# A minibinder against a Wielerella bovis glutaredoxin, mutation by mutation

The surface that the binder covered on its target, a glutaredoxin family protein from Wielerella bovis, was a set of loops flanked by helices. It offered aromatic side chains to pack against, stretches of backbone available for hydrogen bonding, and a few charged groups.

Target sequence: MKKSSIMLFISLAMFACSSEVSYKTEDVQALAQSVKAHEITLYGTADCIYCTQAKQWLNQNQFAFTDCDINNNAQCAAQFKHHQGYGTPLIVIQRHGKQHIMRNGFDSDEFLLALQSGK

Starting binder, 71 residues: DYEPFIIEDGNTIYYLKKEGDYSYFMMKTPEGREMKIRAPAGITSPKELFKKMLEEPELFAHNYSYPVKNV

The two are predicted to dock like this:
Amino acid sequence: MKKSSIMLFISLAMFACSSEVSYKTEDVQALAQSVKAHEITLYGTADCIYCTQAKQWLNQNQFAFTDCDINNNAQCAAQFKHHQGYGTPLIVIQRHGKQHIMRNGFDSDEFLLALQSGK
Amino acid sequence: DYEPFIIEDGNTIYYLKKEGDYSYFMMKTPEGREMKIRAPAGITSPKELFKKMLEEPELFAHNYSYPVKNV
Repeated sequence: MKKSSIMLFISLAMFACSSEVSYKTEDVQALAQSVKAHEITLYGTADCIYCTQAKQWLNQNQFAFTDCDINNNAQCAAQFKHHQGYGTPLIVIQRHGKQHIMRNGFDSDEFLLALQSGK
Repeated sequence: DYEPFIIEDGNTIYYLKKEGDYSYFMMKTPEGREMKIRAPAGITSPKELFKKMLEEPELFAHNYSYPVKNV
């Protein structure tokens, strides 16, 4: 009776599920140097605290981006509606012919992953 | 009708309460992120709310934002 065979499968499956990527500061800085402002658009409002926090993170890491205020710019409002936005910030990453839309707020891990996937 | 409404992205909208001139809803992602939404008091259906959010986002611009993650 071999319990070790079952345990081996369980071990592989359980530990494989924890595959989060950890980014070094130098790797984030290299990504930021490669990004142009038109490749990242943040749709938000002036009163949006979480939009402010997302922009603070982008600025602190030296990412260029386009700040699109949907209350004060009709084209930004139309673009937000076109992307079927239903919450802010909405972040659209357009790089190397690929598009990624973050519809449920800013997550720096999702953001960095999307930038790398567009290589 | 107050039935929760699941959108195609997997998010669920729940009716919370009516207070004064407003109705309040919660949108929750499958991962558990939450956004509280304020709407005119005449809207009490999560499905009607979502339709209105898509059709007239300017009515909701100050009332729906998602907390940041990993910042």

Both the structures and the effects of the mutations were inferred from computational predictions, not measured.

In the starting model, binder residues I7, M27, F50 and M53 gathered around target Y86, while binder D9 and N11 hydrogen-bonded to it. The binder's C-terminal tail lay along the neighbouring surface, pairing its backbone with target T88, F106 and S108. Each step below modified the incumbent, meaning the best design up to that point.

## Step 1: L54W

Binder L54, in the first helix, rested against target Q84 and was changed to tryptophan. The variant ranked far lower than the starting design. It could not be placed on the target with confidence, so there were no new contacts to read. An indole may simply have been too large for the space the leucine occupied.

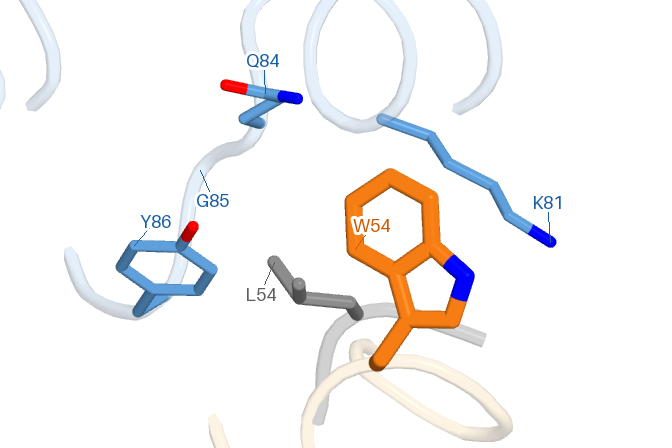
Binder L54W near target K81, Q84, G85 and Y86, with the old side chain in gray, the new one in orange and target residues in blue. In every panel, a dashed line is a polar contact in that particular model; the discussion ignores those that don't recur across predictions.

## Step 2: M27I

On the third strand, binder M27 touched target Y86. Its replacement by isoleucine was predicted to be harmless but no improvement, and the incumbent stayed. The isoleucine still met Y86, and binder S65 picked up a contact with target Y50. Either hydrophobic side chain apparently served here, despite their different shapes.

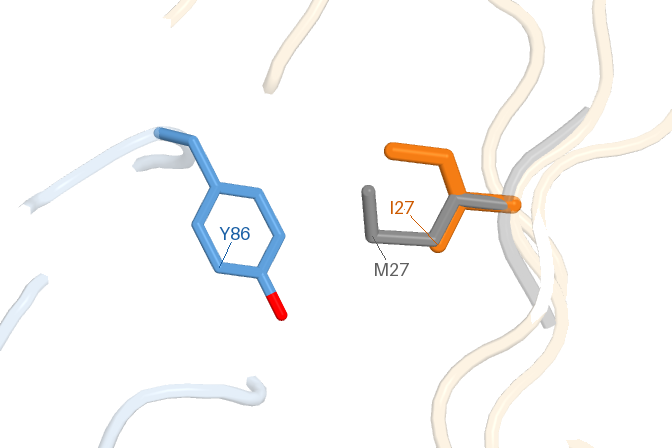
Binder M27I beside target Y86.

## Step 3: D9V

Valine replaced binder D9, a loop residue hydrogen-bonded to target Y86. This was predicted to be very harmful, and no reliable binding mode emerged. Valine's side chain cannot form a hydrogen bond, so losing the polar contact was a plausible cause, although its branching might also have strained the loop.

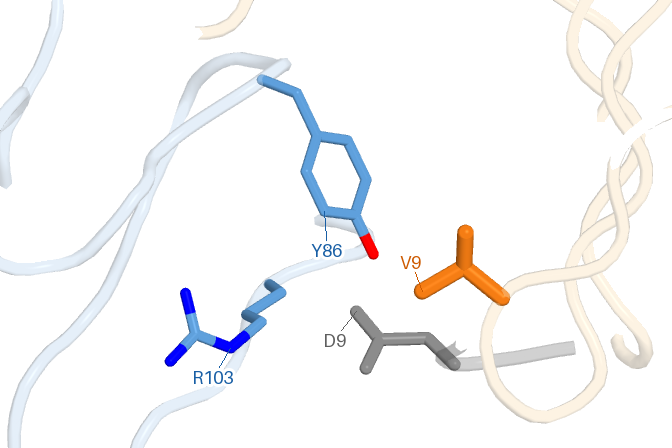
Binder D9V, overlaid on the earlier design's pose, with target Y86 and R103.

## Step 4: R33Y

Binder R33, on the fourth strand, hydrogen-bonded to the backbone of target N104. With tyrosine in its place, the design ranked much lower and its position on the target became uncertain. A rigid ring probably could not reproduce the reach of the flexible arginine, or its bulk may itself have been the problem.

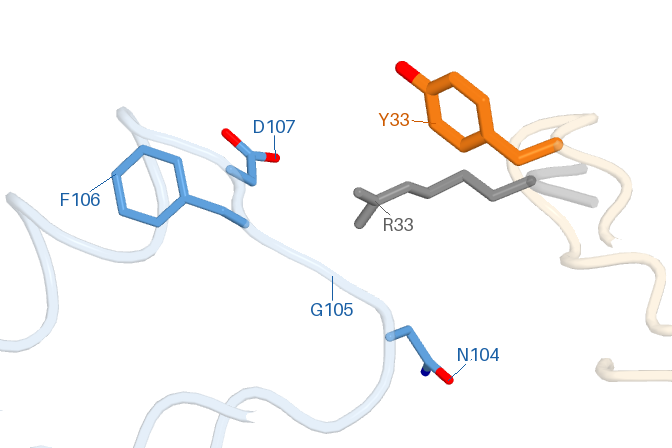
Binder R33Y, superposed on the earlier design's pose, with target N104, G105, F106 and D107.

## Step 5: A61L/N70S

Binder A61, in the second helix, only grazed target T45, I70 and N71, and became leucine. Binder N70, in the tail, hydrogen-bonded to target D107, S108 and D109, and became serine. Together the mutations were predicted to be very harmful, leaving no trustworthy model of the complex. Serine may have been too short to maintain the asparagine's network, but its effect could not be separated from the leucine's.

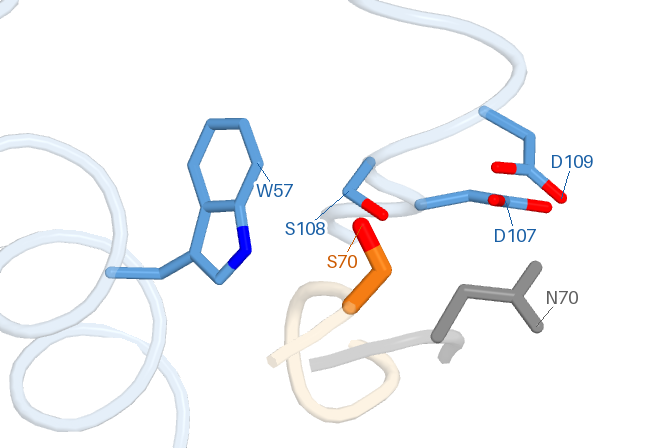
Binder N70S, laid onto the earlier design's pose, with target W57, D107, S108 and D109.

## Step 6: E55D

Binder E55, in the first helix, made a hydrogen bond from its backbone to target K81. Shortening it to aspartate gave a design that ranked higher and became the incumbent. D55 kept the same bond and the same charge, so the contacts did not explain the gain.

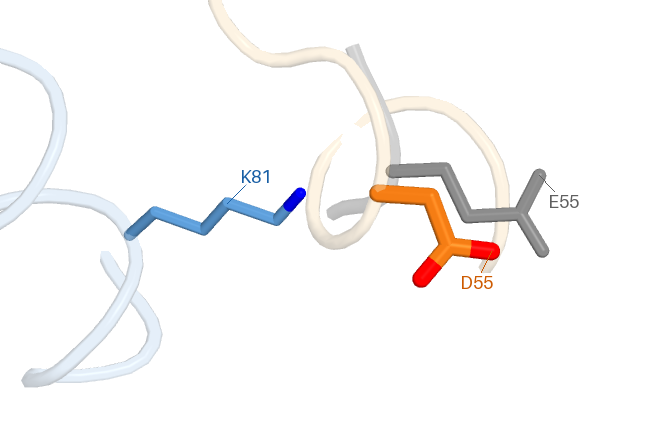
Binder E55D next to target K81.

## Step 7: N70E

The binder's N70, with its bonds to target D107, S108 and D109, was changed to glutamate. The mutation was predicted to be harmful. E70 merely brushed S108, and although a few packing contacts appeared elsewhere, binder Y64 lost its backbone pairing with target T88. Repulsion was the likely reason, since a carboxylate had replaced a neutral hydrogen-bond donor beside two aspartates.

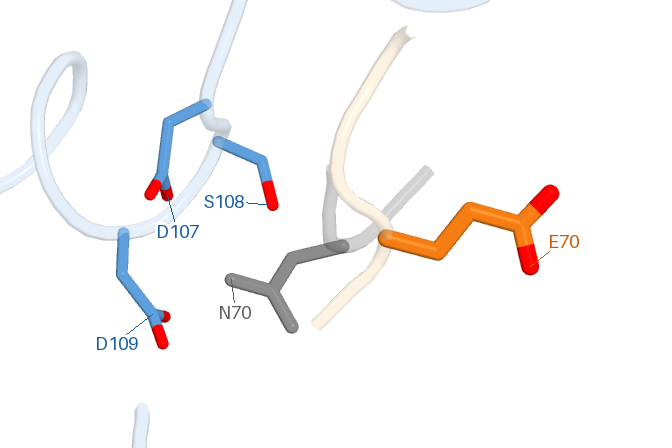
Binder N70E with target D107, S108 and D109.

## Step 8: D9E/Y64W

Binder D9, bonded to target Y86, was lengthened to glutamate. Binder Y64, which lay against target F80, Y86 and G87 and paired its backbone with T88, became tryptophan. The variant ranked about level with the incumbent and was not kept.

The binder shifted, and E9 formed a salt bridge with target R103, presumably helped by its extra methylene. W64 retained the backbone pairing and touched target Y86, G87, T88 and N104, while binder H62 left target D47 for F80, G87 and T88. Both mutations may have been neutral, or one may have offset the other.

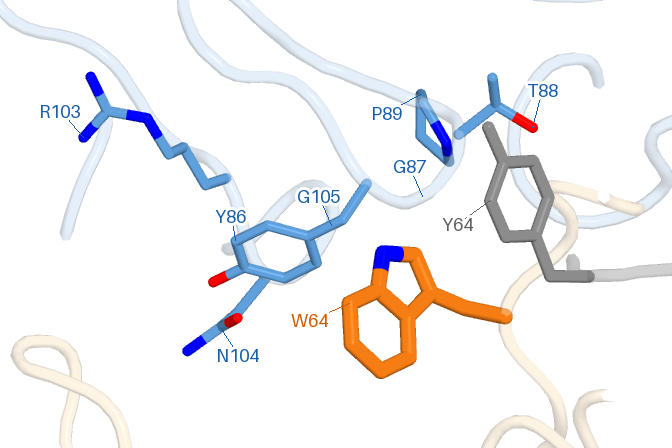
Binder Y64W, with the old binder overlaid on the new pose, among target Y86, G87, T88, P89, R103, N104 and G105.

## Step 9: Y64W/Y66E

Tryptophan again replaced binder Y64, next to target F80, Y86 and G87, while glutamate replaced binder Y66, which touched target Y86, N104 and G105. Both tyrosines had paired their backbones with target T88. This design ranked lower.

In a shifted pose, W64 still met Y86 and G87, but E66 found no stable partner and neither position paired with T88. Since tryptophan had kept that pairing in step 8, suspicion fell on the loss of the ring at 66, though the two variants also differed at binder position 9.

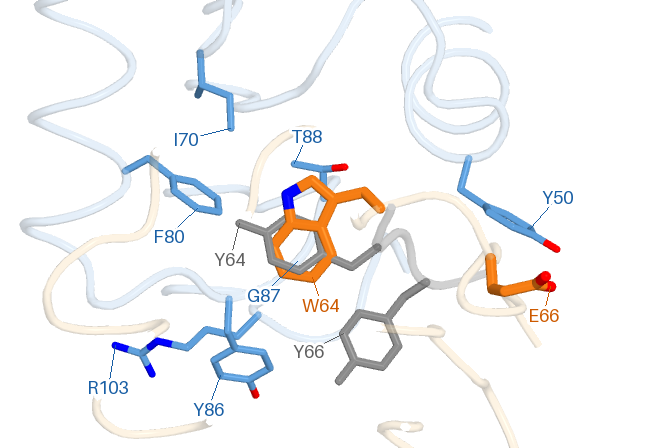
Binder Y64W/Y66E with target Y50, I70, F80, Y86, G87, T88 and R103.

## Step 10: A61Y/Y66R/V68E

Binder A61, by now packed against target I70, became tyrosine. Binder Y66, on target Y86, N104 and G105, became arginine, and binder V68, on target Y50, Q53 and A54, became glutamate. The combination was predicted to be harmful.

Y61 reached target F80 as well as I70, but R66 only skimmed target D47 and E68 held no lasting contact. Charged side chains seemed poorly suited to two positions that had worked by packing, although no single mutation could be blamed.

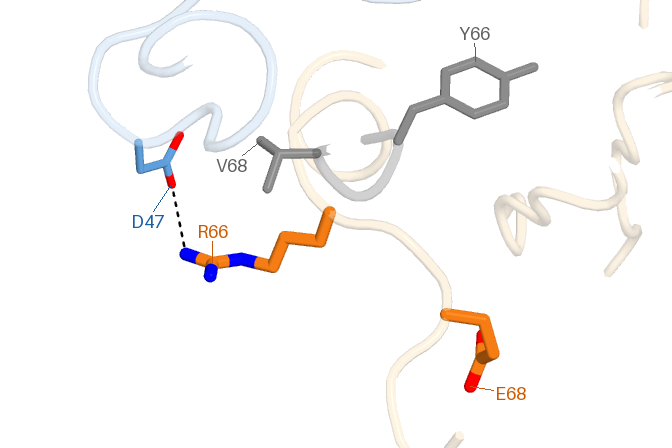
Binder Y66R/V68E, with the old binder superposed on the new pose, and target D47.

## Step 11: N63Q

Binder N63, in the second helix, had no consistent contact with the target and was extended to glutamine. The result ranked lower than the incumbent. Q63 had no steady partner either, yet packing was lost between binder M35 and target G87, and between binder H62 and target D47. The effect was presumably indirect, and the contacts did not show how it arose.

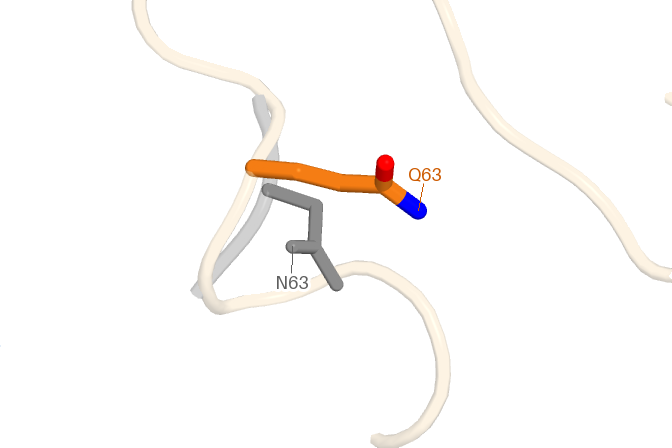
Binder N63Q, with no target residue near enough to be drawn.

## Step 12: A61L/Y66S

Leucine replaced binder A61 beside target I70, and serine replaced binder Y66, which touched target Y86, N104 and G105 and paired with T88. The prediction was that the pair would be harmful. L61 stayed against I70, whereas S66 made only a glancing contact with target Y50 and lost the backbone pairing. As in steps 9 and 10, that pairing disappeared along with the ring, suggesting that side-chain packing held the backbone in register.

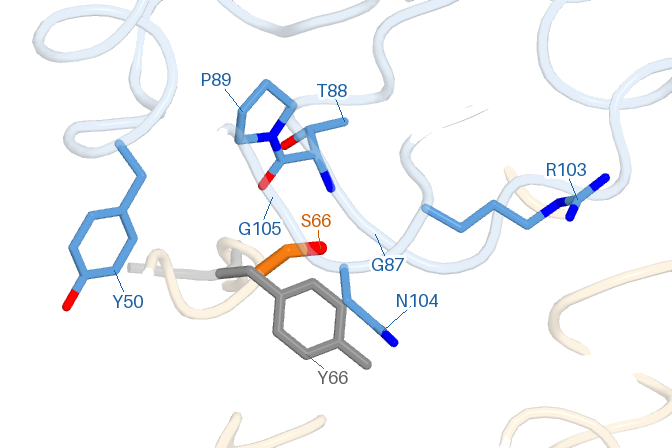
Binder Y66S with target Y50, G87, T88, P89, R103, N104 and G105.

## Step 13: I7A

Binder I7, on the first strand, leaned against target Y86. Trimmed to alanine, it gave a design that ranked far lower and had no dependable docked position. The missing carbons probably left a gap beside Y86, and they may also have supported the binder's own fold.

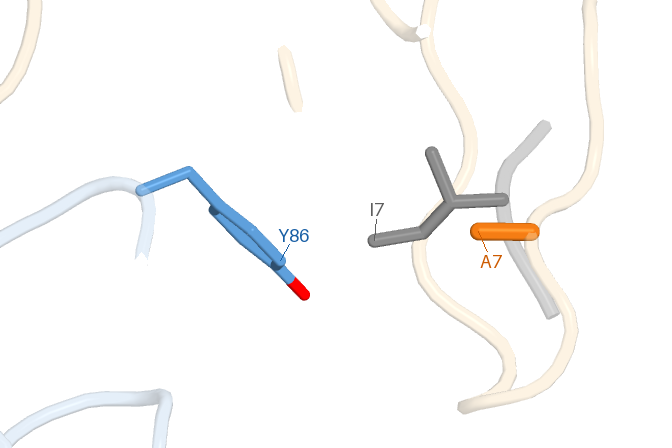
Binder I7A beside target Y86.

## Step 14: D9E/N63Q/Y66F

Binder D9, bonded to target Y86, became glutamate, and binder N63, without a steady partner, became glutamine. Binder Y66, against target Y86, N104 and G105, lost its hydroxyl to become phenylalanine. The design ranked far higher, and all three mutations were carried forward.

E9 again formed a salt bridge with target R103. F66 preserved the tyrosine's packing and its backbone pairing with target T88, and added G87. Binder L54 and A61 gained contacts with target Y86 and F80 respectively, while binder H62 released target D47 and binder Y64 came off Y86. The salt bridge and a less polar ring were plausible contributors, but neither was tested alone, and N63Q by itself had ranked lower.

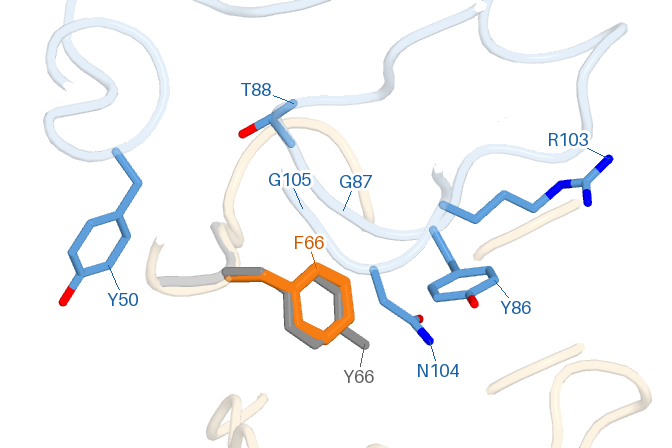
Binder Y66F with target Y50, Y86, G87, T88, R103, N104 and G105.

## Step 15: R33S/Y64N

Serine replaced binder R33, which bonded to the backbone of target N104. Asparagine replaced binder Y64, whose remaining contacts ran from its backbone to target T88. The pair was predicted to be helpful, and this design became the incumbent.

N64 kept the pairing with T88 and added a hydrogen bond to the backbone of target Y86, perhaps making better use of a position whose ring had fallen idle. S33 had no stable target contact, but binder K69 now bonded to the backbone of N104, and binder S65 met target Y50. The arginine was therefore dispensable in this background, though the gain could not be assigned to either mutation.

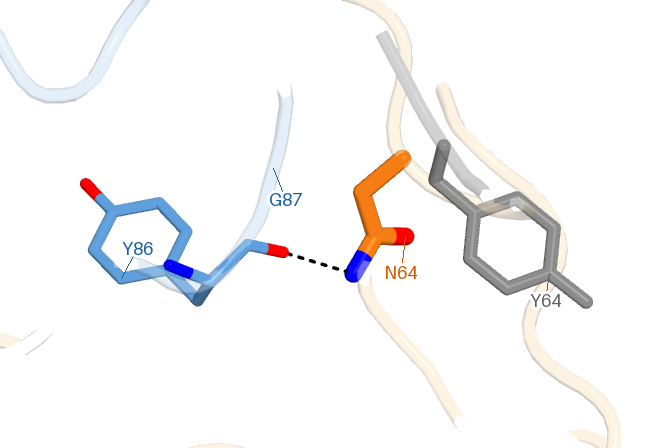
Binder Y64N with target Y86 and G87.

## Step 16: E9D/N64Y/F66Y

Three binder positions returned to their starting residues. E9 had bridged to target R103, N64 had bonded to the backbones of target Y86 and T88, and F66 had packed against target Y86, G87, N104 and G105. The variant ranked far lower, yielded no convincing complex and was dropped.

It differed from the step 11 variant, which still docked, only by R33S. This suggested that doing without the binder's arginine depended on one or more of the newer residues at 9, 64 and 66.

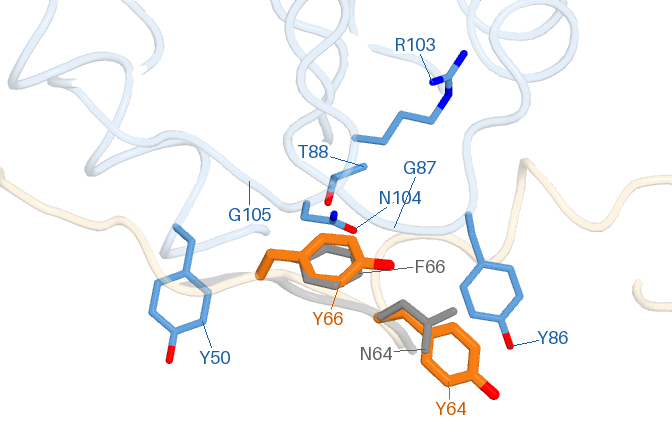
Binder N64Y/F66Y with target Y50, Y86, G87, T88, R103, N104 and G105.

## The resulting design: D9E/R33S/E55D/N63Q/Y64N/Y66F

The best design overall was that of step 15, which also carried the mutations from steps 6 and 14. It ranked far higher than the start, and its interface was predicted with confidence.

Final sequence: DYEPFIIEEGNTIYYLKKEGDYSYFMMKTPEGSEMKIRAPAGITSPKELFKKMLDEPELFAHQNSFPVKNV

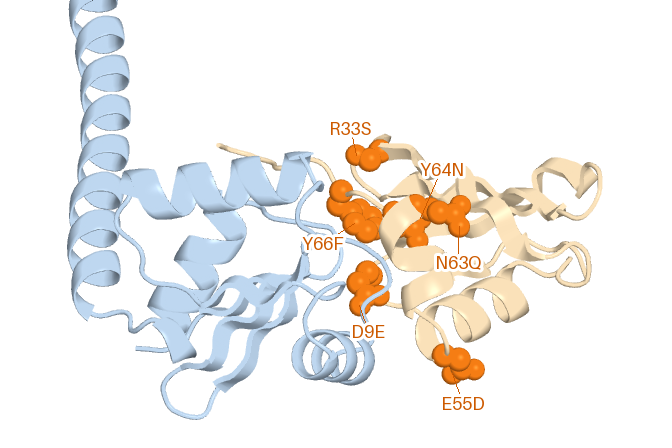
The whole final complex, with the target in pale blue, the binder in pale orange and side chains that differ from the start as orange spheres.

## What this target wants from a binder

The predictions favored a hydrophobic cradle for target Y86, built from binder I7, M27, F50, M53, L54 and F66. Size appeared to matter, since isoleucine was tolerated at 27 but alanine at 7 and tryptophan at 54 were strongly disfavored.

They also favored a tail whose backbone paired with target T88, F106 and S108. The best-ranked version had phenylalanine at binder position 66, valine at 68 against the target helix bearing Y50, and asparagines at 64 and 70, facing the backbone of target Y86 and the acidic D107 and D109 respectively. Elsewhere on the binder, it had glutamate at 9, long enough to reach target R103, and aspartate at 55, preferred for reasons the contacts did not reveal.

The predictions argued against valine at binder position 9, tyrosine at 33 and a negative charge at 70. Every combination that removed the ring at 66 also ranked lower, including the one that put a charge at 68. Serine at 33 was favored only in the company of binder E9, N64 and F66, so those residues are best carried together.